# Side-chain substitutions in a minibinder against a probable molybdenum cofactor guanylyltransferase

The starting design is a 78-residue minibinder that meets its target, a probable molybdenum cofactor guanylyltransferase from Bacillota, with two helices and a C-terminal tail. Nothing here is measured: every structure and outcome comes from computational prediction.

Target sequence, possibly a single domain: MARLQACGVIMAGGRSTRMGRNKALLPVGGRRLVEHVADLFRDLFEQVLVSTNEPETYAFLGLPAVADRIPGSGPLGGIEAGLKASRFRAAFFAACDMPLLNRDLIAYLVSLAADHDAVVPRVDGQWETLHAVYTRDALPAVTAQLDSGDFKVARFFPRVRVRAVEEAELARFGPPRRLFFNCNTPQEYEEALRLFGAGPEPPEG

Starting binder: MSRLERLHRLIILSFFAGDVDAFRFYFEEFLKTMEEEKDYSEETVNTAESFRMTLKSMKEDKAAEEAGGGSSYSDYLQ

Folding the sequences together gives this model.
Amino acid sequence: MARLQACGVIMAGGRSTRMGRNKALLPVGGRRLVEHVADLFRDLFEQVLVSTNEPETYAFLGLPAVADRIPGSGPLGGIEAGLKASRFRAAFFAACDMPLLNRDLIAYLVSLAADHDAVVPRVDGQWETLHAVYTRDALPAVTAQLDSGDFKVARFFPRVRVRAVEEAELARFGPPRRLFFNCNTPQEYEEALRLFGAGPEPPEG
Amino acid sequence: MSRLERLHRLIILSFFAGDVDAFRFYFEEFLKTMEEEKDYSEETVNTAESFRMTLKSMKEDKAAEEAGGGSSYSDYLQ
């Protein structure tokens, strides 16, 4: 299978850091959550990076790490760092706690970036900002927003060409709950255990 | 449910509760149970290693919070 001419960026500064937890390291089927993401990304992308301010924590992945320019700038800082380090115009960014990523959806999102500066799913009026394609053409807006001290990711969207990918489009790849599944609760973690405990390969969407 | 499976669940509950001391306690019981049952399968060993790394990360994050570090990463997602 030919790899996408795009960079994949694993966002390892993720949703769990408010409570001092790092969900990326939790084991599912004898592999860390982030390892499931990394294996998929190695299959899909010509270049794979890890966005983290803790490179030693993720050294076991054997992937280049990129750090935020502005500490404490949240996911927008990681988007800037990933775009700057990408050898490709388009880069796909995913949270490190999404073990059920769909290969076909990712390829579809990347294909839409040819005509847009960002390609972002939207479900029930909410953006999936950490399951999205951003391009280097969005980088000036991202950088300007970081410099202003406004770290909310979607705040730059009005300044660039964003392709919102709505639920009707997403439906052919599966239900949104499955496509954007992440492990935020013990129940969701147990669900991931059941899905990966059945076989030697990750699920395909 | 085996004792290792029960301890696995207790470790995960402790993680989501942010209870580093409980996590450590059940992880130590997990390691002891591995030895007692002679369960050194690749999956079990990898799981134990993942828990060890997670515990280290939790301790580091807790120390950083006590030193006054604290950003709202999830607050910026929209």

On binder helix 1, I12, L13, F15 and F16 lie across target N22, K23, L26 and N184 to Y189, while H8 hydrogen-bonds to target Y189 and R9 forms a salt bridge with target E190. Helix 3 runs along target L25, P27, G29, G30 and F60. The tail, through Y73, Y76, L77 and Q78, reaches a patch around target P75 and L130. Each candidate carries substitutions in the binder and is compared with the current lead, initially this design.

## F15Q, S50A and D61S

The calculation neither favors nor disfavors this candidate. Glutamine 15 gives up the ring's packing on target N22, K23 and L26 and rests on target G20. Alanine 50 adds target R32, and serine 61 hydrogen-bonds to the backbone of target S16. Gains and losses may cancel, and the starting design remains the lead.

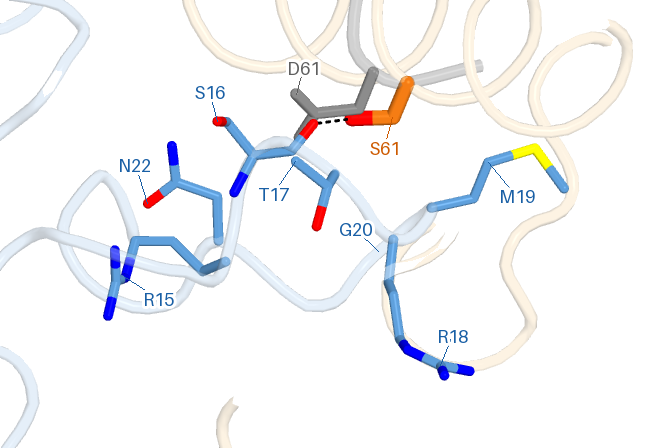
D61S near target S16, T17 and R18, with the old side chain gray, the new one orange and target residues blue. Each close-up shows one of several predicted models, with close polar atoms joined by dashes; a bond that most other predictions lack is treated as absent in the text.

## F51D, S57A and Q78R

This combination is strongly disfavored and is set aside. It yields no reliable binding arrangement, so its contacts cannot be read. Replacing F51, which rests on target P27, with a charged group is a plausible cause, though the other substitutions may contribute.

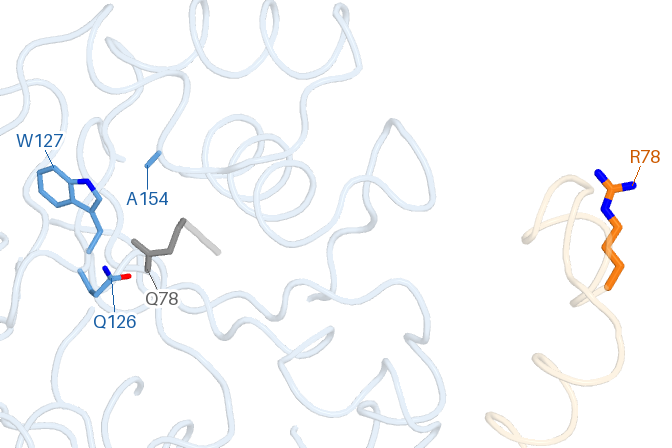
Q78R near target Q126 and W127, with the variant laid onto the earlier design's pose.

## E43Y

The calculation favors E43Y, and it enters the current lead. The glutamate on helix 3 lies against target G29 alone, whereas tyrosine also covers target G30, A198 and G199. Glycines leave their backbone exposed, and a flat ring probably suits that surface better than a flexible acid does.

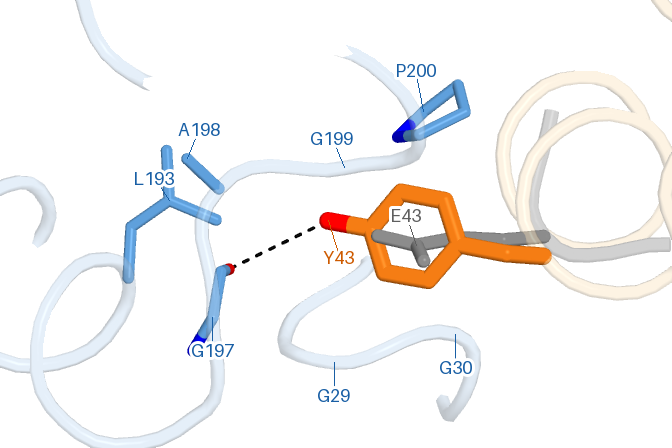
E43Y beside target G29, G30, A198 and G199.

## M1F, T54I and Q78K

These substitutions leave the calculation about indifferent, and none is kept. Position 1 makes no lasting target contact with either residue. Isoleucine 54 trades a hydrogen bond to the backbone of target L25 for packing on L25 and L26, while lysine 78 loses the tail's hold on target Q126 and W127. One change may offset the other.

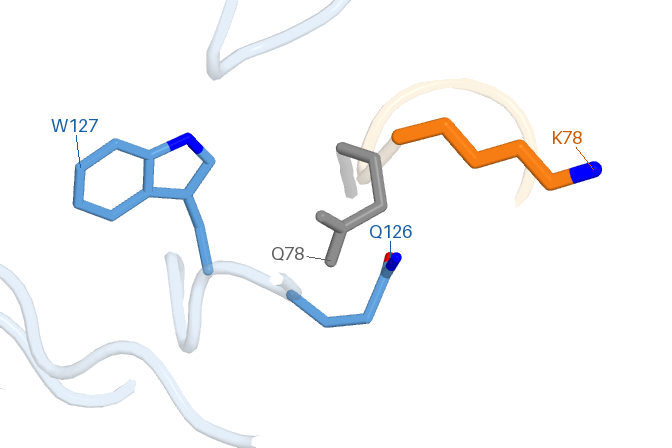
Q78K near target Q126 and W127.

## S50A

On its own, S50A is favored and carried forward. Alanine keeps serine's contact with target P27 and adds target R32. A methyl group likely fits beside proline better than a hydroxyl, and alanine also tends to stabilize helices. In the first candidate, its companions may have masked this benefit.

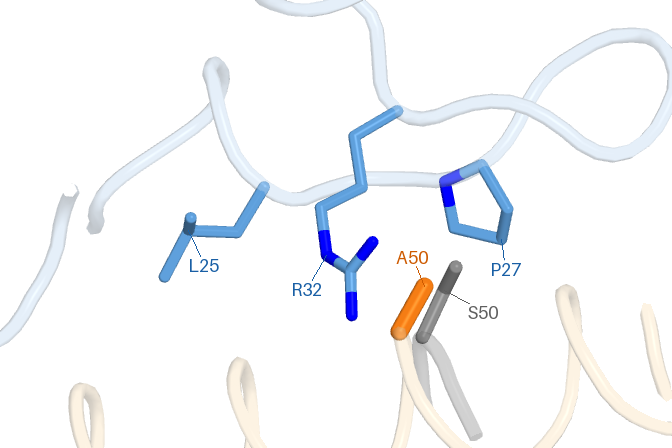
S50A beside target P27 and R32.

## D61S, E65R and L77I

The calculation disfavors this candidate, so the lead stands. Serine 61 removes the salt bridge that D61 now makes with target R15. Isoleucine 77 keeps target L130 and a backbone hydrogen bond to target T129 but loses target P75. Arginine 65 gains a hydrogen bond to the backbone of target R18, apparently too little to compensate.

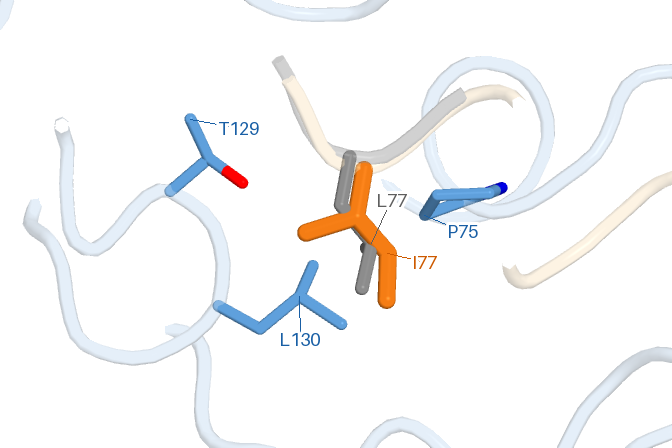
L77I among target P75, T129 and L130.

## T54I, S57Q and L77Y

Together these are favored, and all three pass into the current lead. Isoleucine 54 packs against target L25 and L26, which threonine by now only grazes. Glutamine 57 hydrogen-bonds to target N22, replacing serine's bond to target R15. Tyrosine 77 lies on target A95 and L130, giving up P75 and the bond to T129. The binder shifts, and its Y76 gains target M11 and G13. Fuller nonpolar packing may explain the gain, but no single substitution can be credited.

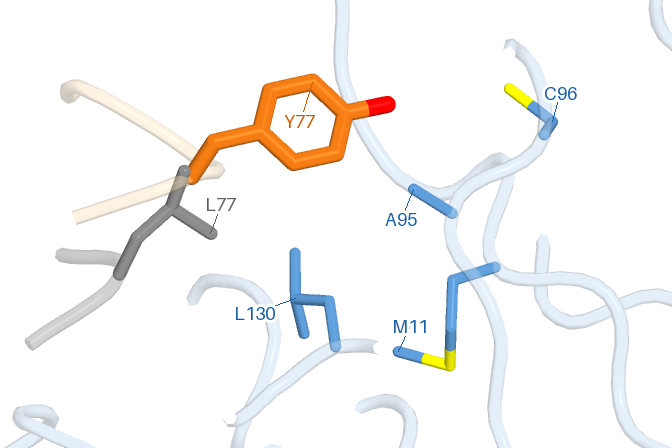
L77Y near target A95 and L130, with the old binder laid onto the new pose.

## E5D, L13F and M53A

This set is disfavored and is not retained. Alanine 53 is too short to maintain methionine's packing on target L25 and F60. Aspartate 5 sits near the like charge of target E201, and phenylalanine 13 merely keeps leucine's contact with target P186. Lost packing and repulsion are both reasonable suspects.

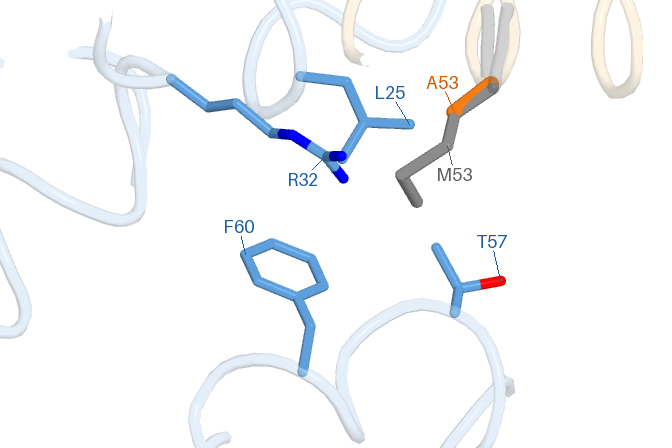
M53A near target L25, R32, T57 and F60.

## E5I, L13Y and F16L

The calculation strongly disfavors this candidate, leaving the lead in place. F16 spans target L26, N184, T185 and P186, but leucine retains only P186. The binder moves, and its Q57 loses the bond to target N22. Isoleucine 5 gains target E201 and tyrosine 13 hydrogen-bonds to target E190, yet these additions do not seem to repay the losses.

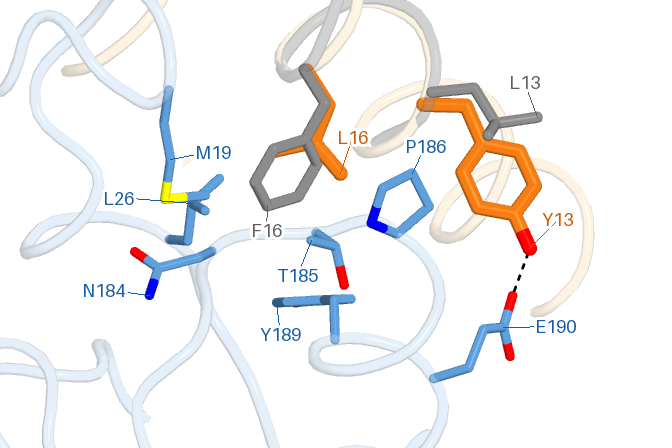
F16L and L13Y near target N184, T185, P186 and E190.

## S2D, F16L and M53F

Heavily disfavored, this candidate is also dropped. Position 2 remains without a steady target contact, and phenylalanine 53 keeps target L25 while exchanging F60 for T57. Leucine 16 touches target P186 and Y189 but again misses L26, N184 and T185. Binder H8 leaves target Y189 for P27, suggesting that helix 1 sits differently without the ring at 16.

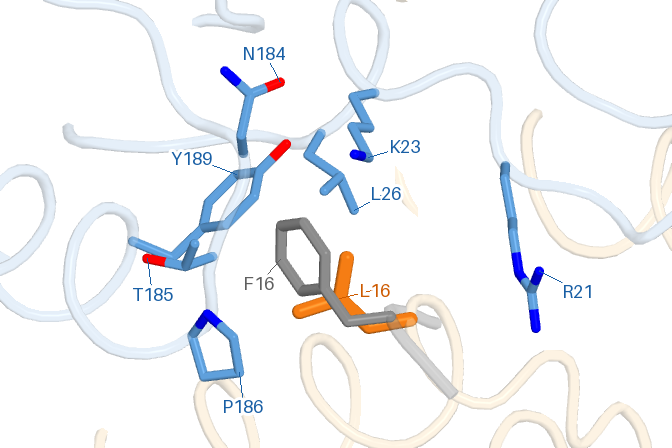
F16L near target L26, N184, P186 and Y189.

## I12L, F16L and F51M

Here too the calculation strongly disfavors the candidate, and the lead is unchanged. Leucine 12 and methionine 51 preserve contact with target Y189 and P27 respectively, while leucine 16 holds only target P186. The polar links from binder Q57 and D61 disappear. Since its companions keep their partners, F16L is the likeliest cause, though it is not isolated.

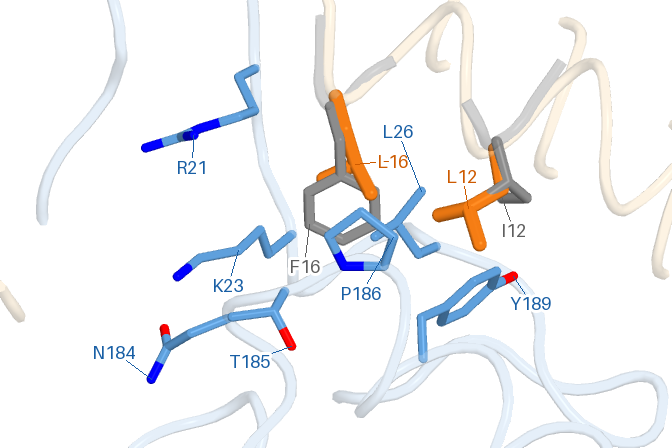
F16L and I12L near target L26, P186 and Y189.

## F15L

This single substitution is disfavored and is not adopted. Phenylalanine covers target R21, N22, K23 and L26, whereas leucine touches M19 and N22. The binder repositions, and its F16 loses target L26. The ring seems to help seat helix 1 on this loop. The earlier neutral result with F15Q may reflect compensation by its companions.

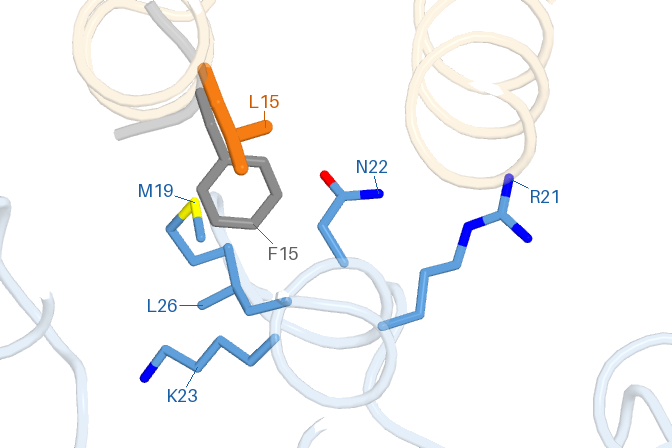
F15L among target M19, R21, N22, K23 and L26.

## F15M, F16L and Q57D

The calculation disfavors this combination by a wide margin, and it is discarded. No dependable placement emerges. Both aromatic rings at the end of helix 1 are gone, along with the glutamine that bonds to target N22, but their separate effects cannot be resolved.

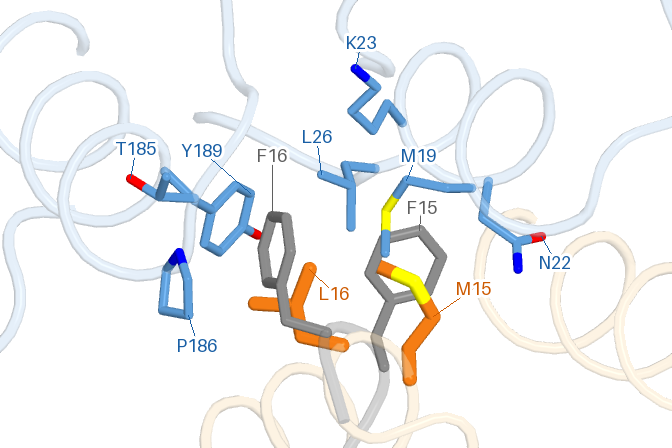
F16L and F15M near target N22, K23, L26 and P186.

## D39N

D39N is neither favored nor disfavored, and the lead keeps its aspartate. This loop residue has no stable target contact, and asparagine only brushes target E204. Binder Y76 and Y77 lose some packing, which this distant change does not readily explain.

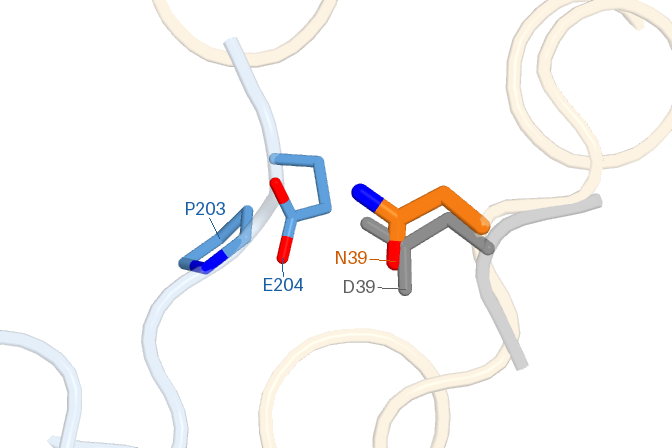
D39N near target P203 and E204.

## Y43S, I54K and Y77D

This candidate is strongly disfavored and does not replace the lead. Serine 43 scarcely reaches target G29 and G30, and aspartate 77 loses target A95 and nearly leaves L130. Lysine 54 gives up target L25 and hydrogen-bonds to the backbones of target M19 and N22 as the binder shifts. The new polar bonds appear to be a poor exchange for the lost packing.

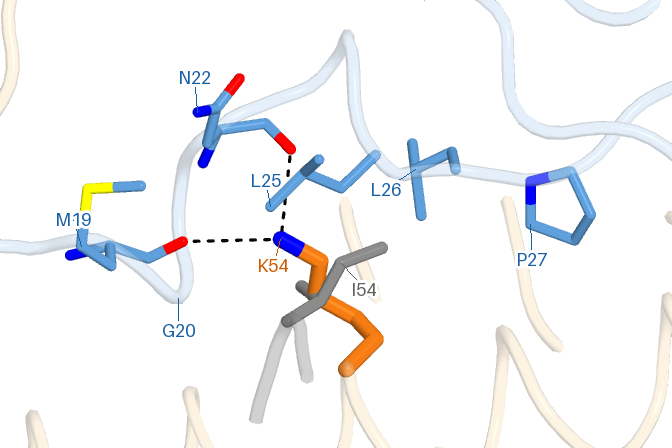
I54K among target M19, N22, L25 and L26.

## The resulting design

The best design overall carries E43Y, S50A, T54I, S57Q and L77Y. The calculation strongly favors it over the start and predicts its interface with confidence.

Final binder: MSRLERLHRLIILSFFAGDVDAFRFYFEEFLKTMEEEKDYSEYTVNTAEAFRMILKQMKEDKAAEEAGGGSSYSDYYQ

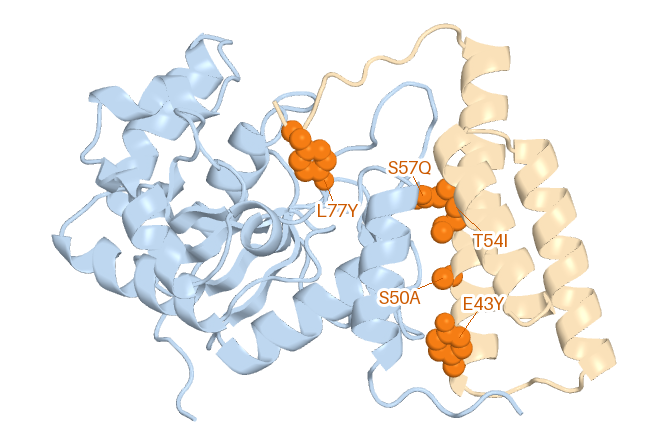
The whole final complex, with the target pale blue, the binder pale orange and side chains that differ from the start as orange spheres.

## What the target asks of a binder

The predictions favor aromatic rings at binder positions 15 and 16, covering target R21 to K23, L26 and N184 to P186. Leucine is disfavored at 15 by itself, and every candidate containing it at 16 is strongly disfavored. Along helix 3, single substitutions support tyrosine at 43, over target G29 and G30, and alanine at 50, against target P27 and R32.

Evidence from combined substitutions is less direct. It points to nonpolar side chains at 51, 53 and 54 for target L25 to P27 and F60, and to tyrosine at 77 for target A95 and L130, beside Y76. Polar links complete the modelled interface: binder H8 to target Y189, R9 to E190, Q57 to N22 and D61 to R15. The predictions argue against shrinking the large packing residues, against placing charges at 51, 54 or 77, and against relying on added hydrogen bonds to make up for lost packing.